Interviewer: The target is a glutaredoxin domain-containing protein from unclassified Caudoviricetes.

Target sequence: MSSEQFFIVYTKPKCPYCTLAVDLLNEHGKIFDVVDLLQDQKSMSYIKGRGCTTVPQVFTATQVGRHLQRKELIGGHADLVKYFKKKN

Starting nanobody: QVQLQESGGGLVQAGGSLRLSCAASGSISSIHRMGWYRQAPGKQRELVAHSQEKYPTYYADSVKGRFTISRDNAKNTVYLQMNSLKPEDTAVYYCNAFATEYDGVTLFYWGQGTQVTVSS

In silico complex, binder last:
Amino acid sequence: MSSEQFFIVYTKPKCPYCTLAVDLLNEHGKIFDVVDLLQDQKSMSYIKGRGCTTVPQVFTATQVGRHLQRKELIGGHADLVKYFKKKN
Amino acid sequence: QVQLQESGGGLVQAGGSLRLSCAASGSISSIHRMGWYRQAPGKQRELVAHSQEKYPTYYADSVKGRFTISRDNAKNTVYLQMNSLKPEDTAVYYCNAFATEYDGVTLFYWGQGTQVTVSS
């Protein structure tokens, strides 16, 4: 396996920009987890504690065993677009 | 614990069809993301198709119109119907899944891979 960059996307239901972020990650062939904040109180607390008030919130991640561990906050969909442009 | 088992690979002539299966087994509460990746010798792994509840199905441009992903939620199984196969589809195909276990913990799994070889 190549040393690919992994991602985690924090979402809520009925979130068009969450769908756009997921589509963008798929278009770049990335492996990522999608976390519904309404069904994961630990993640909700973490996201709120970071001062993040919107979804999506996209992080880079590393694989640790069978978990993806958060690494760096990229931001929302617009930030993810910029992230992939800089990686050119 | 969850295990992913691919099947359905093999040798097929160009223009032919194969159907891959990826069955998830073990102590599963739900599987909400399953996808197919492939890796040819000397190339990087690429996403082929991705099925996720609540989100549109994704297909790589190289396989659109030829490959169809489908799911049987009762069996925790995802399928990849591959039609109009070309020699450039030759690769090891890997199933990938995020499965939620009891108490909300989501874990990440790969299958062992299944070889697809398309001869001209």
């Amino acid at each position: 396996m190549s040393s690919e960059q992994f991602f985690i996307v924090y979402t809520k239901p009925k979130c068009p920009y969450c769908t756009l972020a997921v589509d963008l990650l798929n278009e770049h062939g990335k492996i990522f987890d999608v976390v519904d904040l309404l069904q994961d109180q630990k993640s909700m607390s973490y996201i709120k504690g970071r001062g993040c008030t919107t979804v999506p919130q996209v992080f880079t991640a590393t694989q640790v065993g069978r978990h993806l561990q958060r690494k760096e906050l990229i931001g929302g969909h617009a930030d993810l677009v910029k992230y992939f442009k800089k990686k050119n | 614990q969850v295990q992913l088992q691919e099947s359905g690979g093999g040798l097929v002539q160009a223009g032919g069809s194969l159907r891959l299966s990826c069955a998830a087994s073990g102590s599963i509460s739900s599987i909400h993301r399953m996808g197919w990746y492939r890796q040819a010798p000397g190339k990087q792994r690429e996403l082929v198709a991705h099925s996720q509840e609540k989100y549109p199905t994704y297909y790589a441009d190289s396989v659109k119109g030829r490959f169809t992903i489908s799911r049987d939620n009762a069996k925790n199984t995802v399928y990849l119907q591959m039609n109009s196969l070309k020699p450039e589809d030759t690769a090891v195909y890997y199933c990938n899944a995020f499965a939620t276990e009891y108490d909300g913990v989501t874990l990440f799994y790969w299958g062992q891979g299944t070889q697809v070889t398309v001869s001209s």

Designer: All structures and effects here are computed predictions, unconfirmed by experiment.

Interviewer: What does p.Tyr55Arg/p.Asn96Gly/p.Phe98Val in the nanobody do?

Designer: It is predicted to destabilize the complex greatly. Originally, binder Tyr55 rests against target Cys18, Thr19, Val22 and Val34, and binder Phe98 against target Ile31, Phe32, Asp33 and Leu68. The variant has no reliable placement, so the cause is unclear.

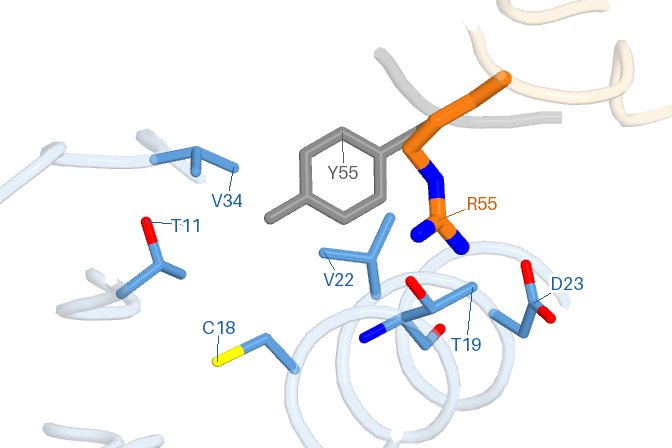
p.Tyr55Arg overlaid on the parent's pose, with the old side chain gray, the new orange, and target residues including Thr19, Val22 and Val34 blue. Each close-up shows one of several predicted models, with close polar atoms joined by dashes; the discussion ignores those that don't recur across predictions.

Interviewer: And p.Phe98Tyr/p.Phe108Leu?

Designer: Strong destabilization is predicted again. Binder Phe108 originally meets target Ile31 and Gln63, with backbone hydrogen bonds to Arg66. The variant's position is too uncertain to blame either replacement.

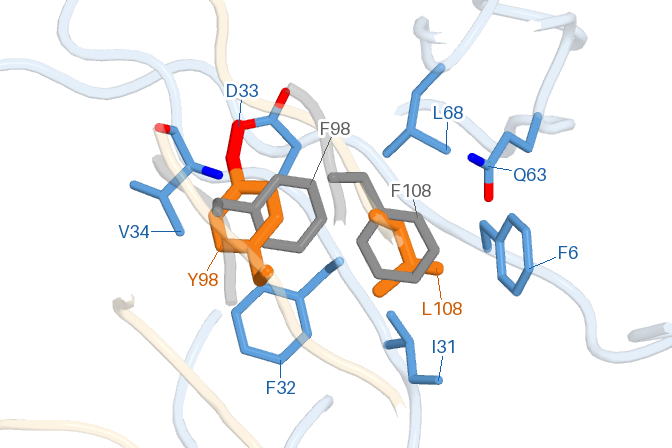
p.Phe98Tyr/p.Phe108Leu near target Ile31, Phe32 and Gln63.

Interviewer: What about p.Thr100Leu/p.Phe108Leu?

Designer: This is predicted to stabilize the complex and becomes the parent sequence. Binder Leu100 reaches target Val35 and Asp40, where threonine had no lasting contact. Binder Leu108 trades target Ile31 for Phe6 and keeps its backbone pairing with Arg66. Added nonpolar contact may help, though neither replacement is isolated.

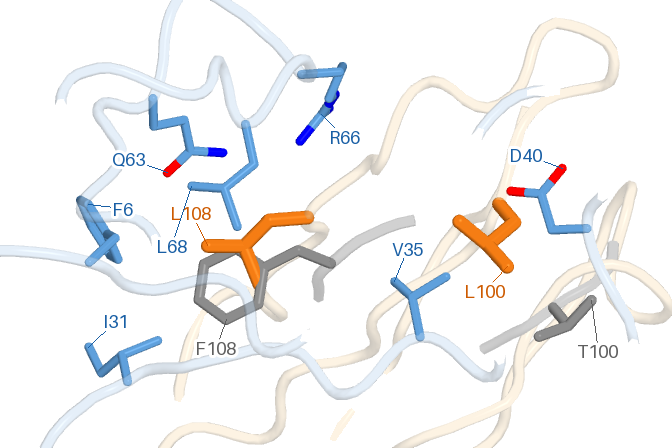
p.Thr100Leu/p.Phe108Leu near target Phe6, Val35 and Asp40.

Interviewer: How does p.Leu100Trp/p.Gly104Val/p.Tyr109Ala fare?

Designer: It is predicted to destabilize the complex severely, leaving no dependable pose. Tryptophan may be too bulky for the leucine's site, and alanine removes the ring lying against target Arg66.

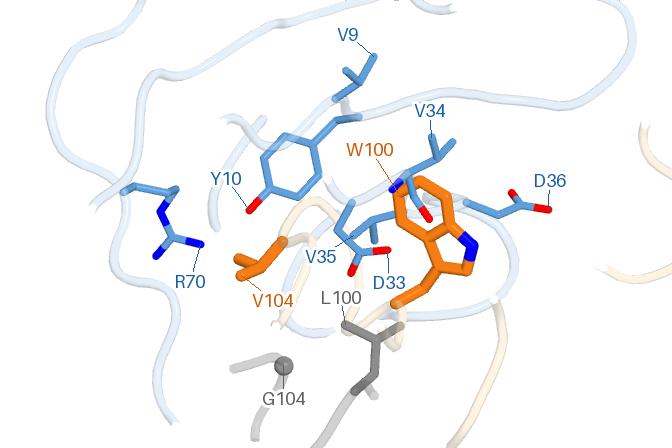
p.Leu100Trp/p.Gly104Val overlaid on the parent's pose, near target Asp33, Val35 and Asp36.

Interviewer: And p.Glu53Arg/p.Thr57Pro?

Designer: Predicted stability is about unchanged, and the parent sequence stays. Neither position steadily touches the target before or after, which may explain why even a charge reversal is tolerated.

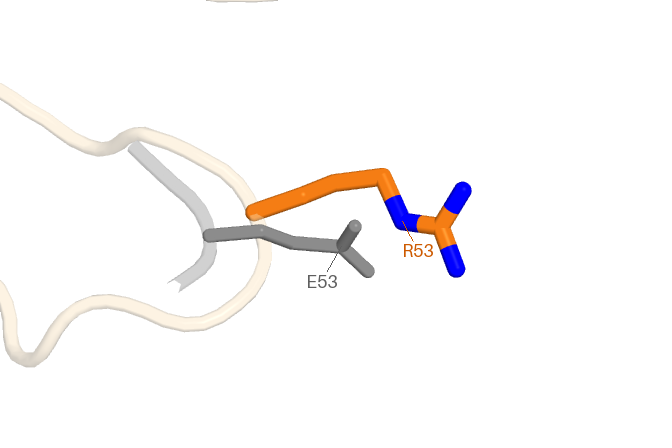
p.Glu53Arg, with no target residue close enough to draw.

Interviewer: What follows from p.Arg33Thr/p.Leu108His?

Designer: The pair is predicted to destabilize the complex. Binder Arg33 hydrogen-bonds to the backbone of target Phe32, whereas threonine bonds to target Asp33. Binder His108 hydrogen-bonds to target Gln63 but loses Phe6. The new polar contacts may not repay the lost packing.

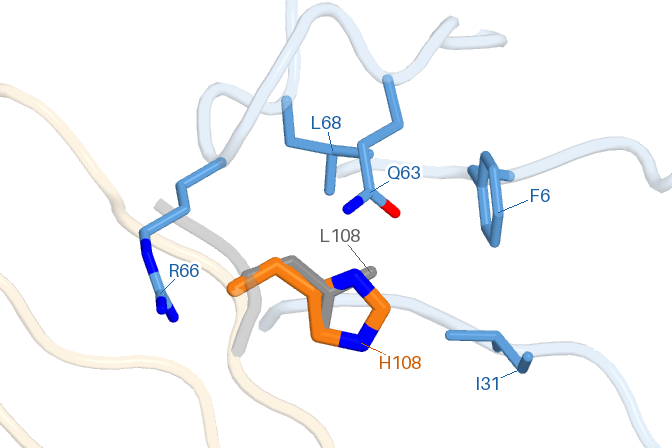
p.Leu108His near target Phe6, Gln63 and Arg66.

Interviewer: And the round with p.Tyr58Val/p.Leu100Gly/p.Glu101Asp?

Designer: A large destabilization is predicted. Binder Val58 still meets target Asn26, and binder Asp101 only grazes target His67. Glycine gives up the leucine's contacts with target Val35 and Asp40 and may loosen the loop, though its share is uncertain.

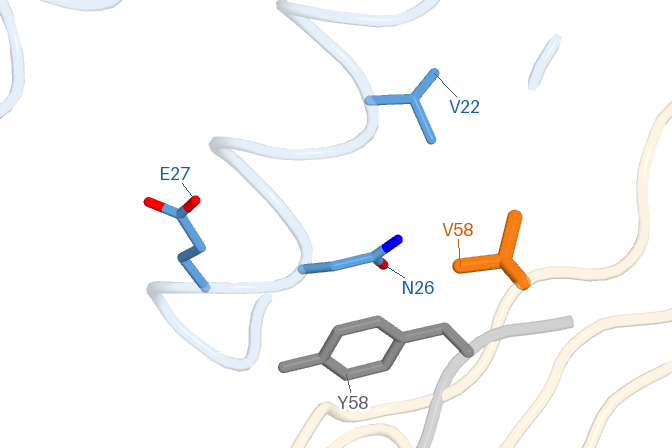
p.Tyr58Val near target Val22, Asn26 and Glu27.

Interviewer: What about p.Arg33Val/p.Thr57Pro?

Designer: Predicted stability holds roughly level, so the parent sequence remains. Binder Val33 loses arginine's hydrogen bond but sits against target Asp33 and Val34, suggesting that the bond is dispensable.

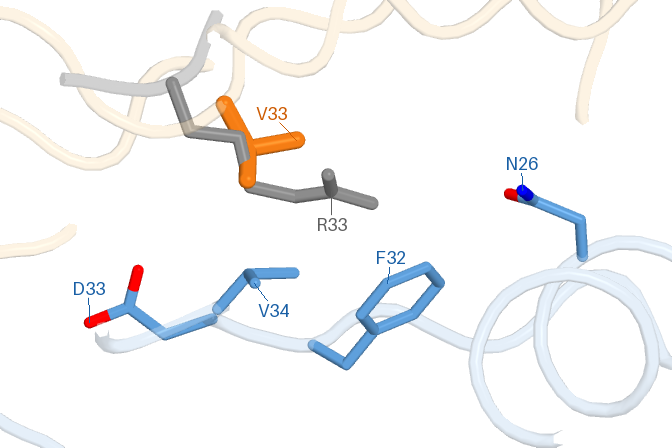
p.Arg33Val near target Phe32, Asp33 and Val34.

Interviewer: And p.Arg33Ile/p.Thr57Pro/p.Phe98Val?

Designer: Together they are predicted to stabilize the complex, and all enter the parent sequence. Binder Ile33 lies against target Phe32, binder Val98 keeps only target Asp33, and the proline makes no steady contact. Binder Gln52 and Lys54 gain hydrogen bonds to target Asn26 and Gln39, respectively, while binder Leu100 loses target Val35. The benefit may come from the interface settling differently.

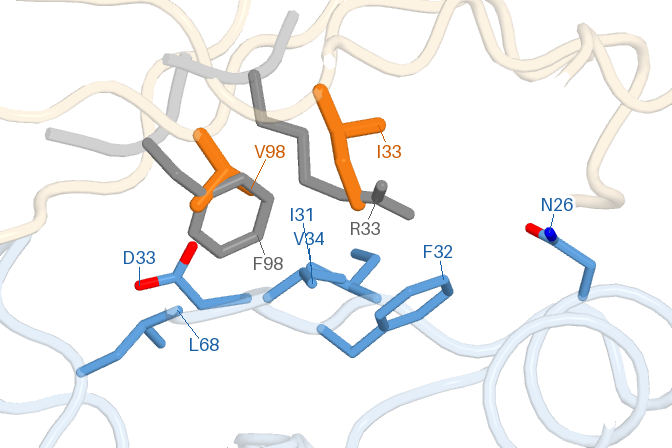
p.Arg33Ile/p.Phe98Val near target Phe32, Asp33 and Leu68.

Interviewer: What does p.Tyr55Val/p.Leu107Tyr do?

Designer: It is predicted to destabilize the complex sharply. Binder Tyr107 keeps leucine's contacts with target Arg66 and His67, but binder Val55 loses target Thr19, Val22 and Val34. Valine is probably too short to cover that largely nonpolar patch.

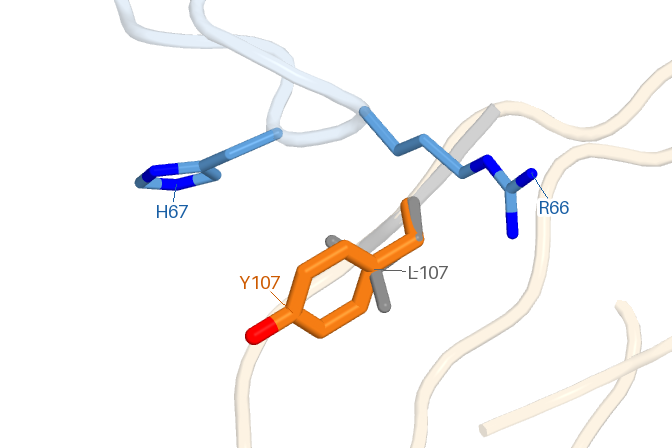
p.Leu107Tyr near target Arg66 and His67.

Interviewer: And p.Val105Ile/p.Leu108Phe?

Designer: Destabilization is predicted. Binder Ile105 still touches target His67, while binder Phe108 exchanges target Ile31 for Gln63, keeping Phe6 and Leu68. These similar contacts offer no clear explanation.

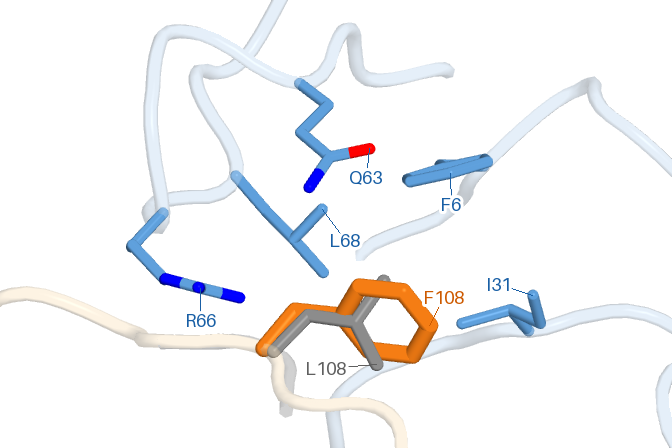
p.Leu108Phe near target Phe6, Ile31, Gln63 and Leu68.

Interviewer: How about p.Tyr55Thr/p.Val98Ile?

Designer: This is predicted to destabilize the complex greatly. Binder Ile98 meets target Asp33 as valine does, but binder Thr55 loses the patch around target Val22. Again, the missing ring is the likelier cause.

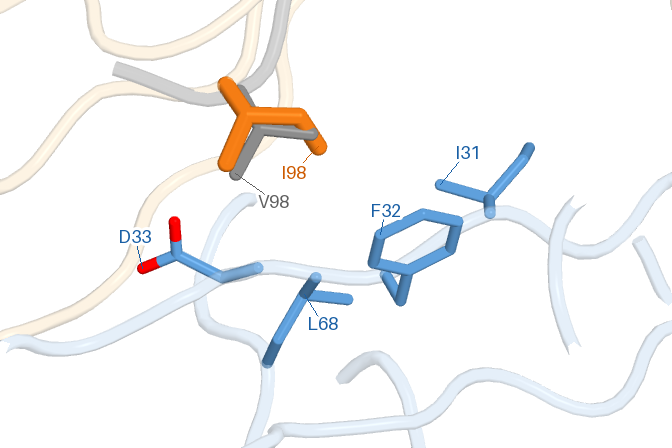
p.Val98Ile near target Ile31, Asp33 and Leu68.

Interviewer: And p.Glu101Asp/p.Leu107Phe?

Designer: These replacements are predicted to stabilize the complex and join the parent sequence. Binder position 101 still has no steady partner. Binder Phe107 retains target Arg66 and His67, whose flat groups may suit a ring. Elsewhere, binder Asp103 gains a salt bridge to target Lys42, and binder Thr106 settles against target Leu68.

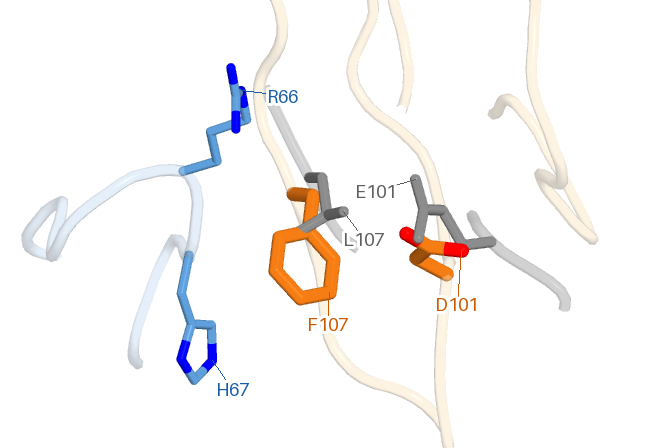
p.Glu101Asp/p.Leu107Phe near target Arg66 and His67.

Interviewer: What comes of p.Tyr58Gln/p.Tyr109Gly?

Designer: The prediction is a strongly destabilized complex. Binder Gln58 keeps target Asn26 but loses Glu27, and binder Gly109 loses target Arg66. Salt bridges to target Glu4 and Lys42 also disappear. Either missing ring could matter.

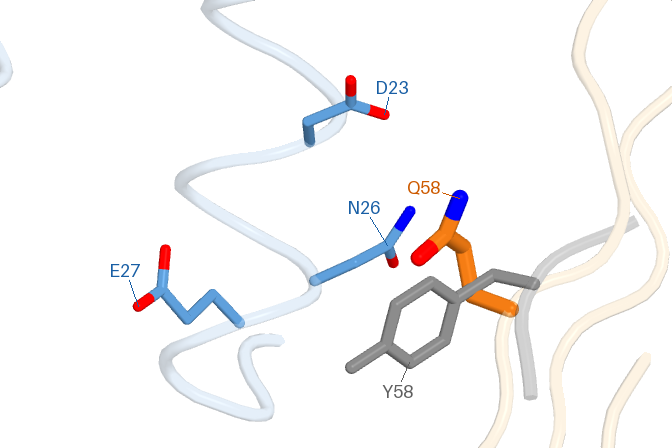
p.Tyr58Gln near target Asp23, Asn26 and Glu27.

Interviewer: And p.Tyr55Lys/p.Val105Leu?

Designer: That is predicted to destabilize the complex. Binder Lys55 merely brushes target Thr19, and binder Leu105 loses target His67. A flexible, charged chain seems a poor substitute for tyrosine over the target's valines.

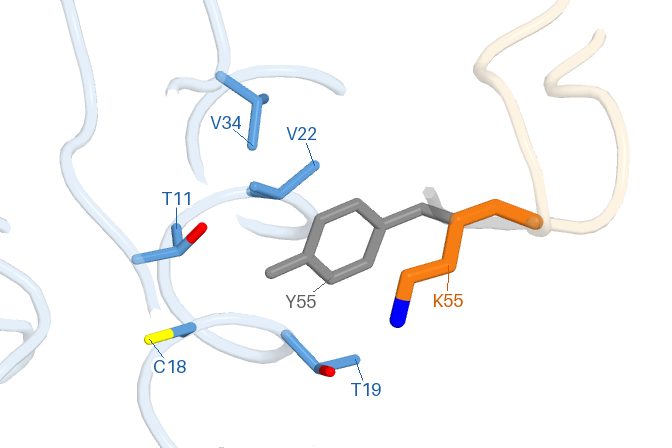
p.Tyr55Lys near target Thr19, Val22 and Val34.

Interviewer: What about p.Phe107Ile/p.Leu108Ser?

Designer: The predicted effect is about neutral, and the parent sequence stands. Binder Ile107 keeps target Arg66 and His67, so a ring appears optional there. Binder Ser108 loses target Phe6 and Ile31, but its backbone still bonds to target Arg66 and gains Gln63, perhaps compensating.

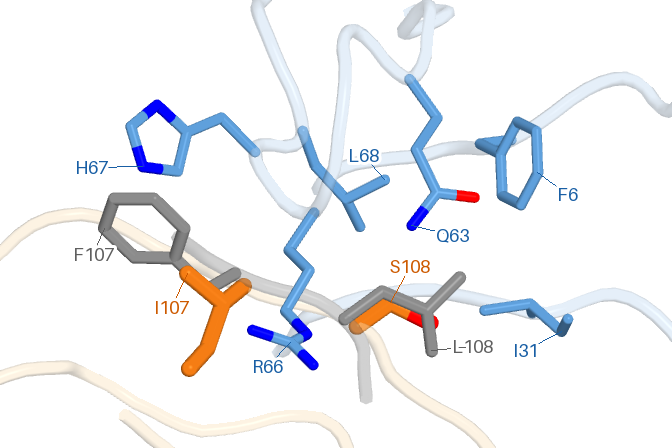
p.Phe107Ile/p.Leu108Ser near target Phe6, Arg66 and His67.

Interviewer: And the round with p.Leu108Pro/p.Tyr109Gln?

Designer: It is predicted to destabilize the complex. Binder Pro108 loses the backbone pairing with target Arg66, plausibly because proline has no amide hydrogen to donate. Binder Gln109 also gives up tyrosine's contact with that arginine.

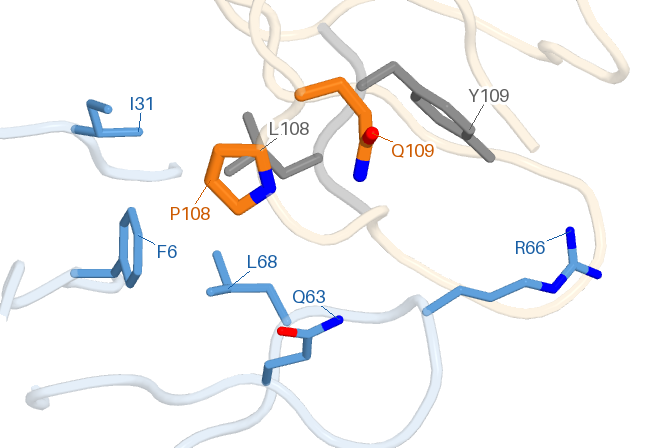
p.Leu108Pro/p.Tyr109Gln near target Phe6, Arg66 and Leu68.

Interviewer: How does p.Gln52Tyr/p.Asp103Trp fare?

Designer: Severe destabilization is predicted. Binder Tyr52 keeps a hydrogen bond to target Asn26 and adds contact with Val22 and Phe32. Binder Trp103 touches target Lys42 but cannot form aspartate's salt bridge. Lost charge pairing or added bulk could be responsible.

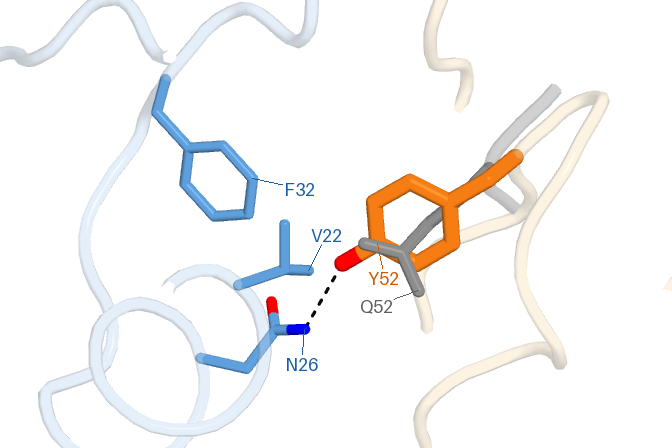
p.Gln52Tyr near target Val22, Asn26 and Phe32.

Interviewer: And p.Tyr58Trp/p.Thr106Glu?

Designer: The pair is predicted to destabilize the complex. Binder Trp58 retains target Asn26 and Glu27. Binder Glu106 replaces threonine's hydrogen bond to target Asp33 with a nearby negative charge, which probably repels it. The salt bridge to target Lys42 also goes.

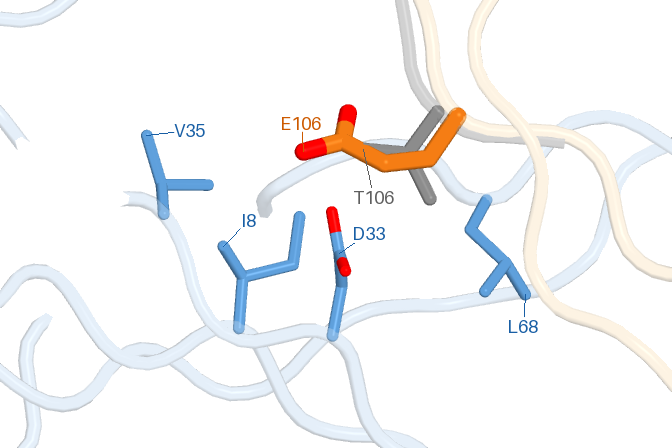
p.Thr106Glu near target Asp33, Val35 and Leu68.

Interviewer: Which design is best overall?

Designer: The one carrying p.Arg33Ile/p.Thr57Pro/p.Phe98Val/p.Thr100Leu/p.Glu101Asp/p.Leu107Phe/p.Phe108Leu, which is predicted to stabilize the complex greatly relative to the start.

Its sequence: QVQLQESGGGLVQAGGSLRLSCAASGSISSIHIMGWYRQAPGKQRELVAHSQEKYPPYYADSVKGRFTISRDNAKNTVYLQMNSLKPEDTAVYYCNAVALDYDGVTFLYWGQGTQVTVSS

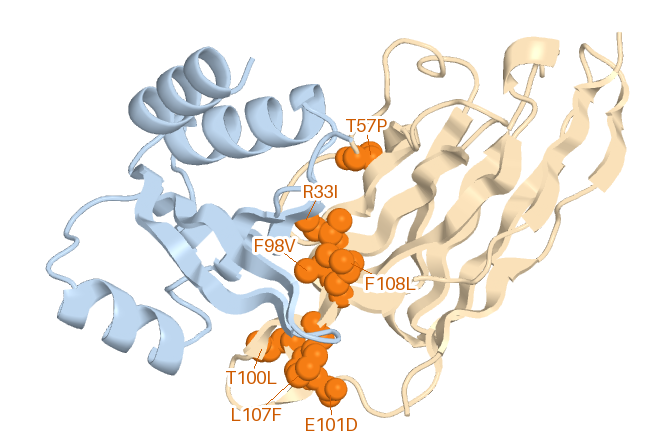
The whole final complex, with the target pale blue, the binder pale orange and side chains that differ from the start as orange spheres.

Interviewer: What does this target want from a binder?

Designer: Since the replacements come in groups, single-position preferences are inferences. The predictions favor binder tyrosines at 55, over target Thr19, Val22 and Val34, at 58, against target Asn26 and Glu27, and at 109, against target Arg66. They also favor aliphatic side chains at binder positions 33, 98 and 100, and a hydrophobic one at 107.

Among polar contacts, they favor hydrogen bonds from binder Gln52 to target Asn26 and binder Thr106 to target Asp33, with binder Asp103 opposite target Lys42. The binder backbone at 106 and 108 pairs with target Leu68 and Arg66, and leucine or serine at 108 preserves this.

They disfavor designs with small or charged residues at binder position 55, glycine or tryptophan at 100, an acid at 106, proline at 108, or no ring at 109.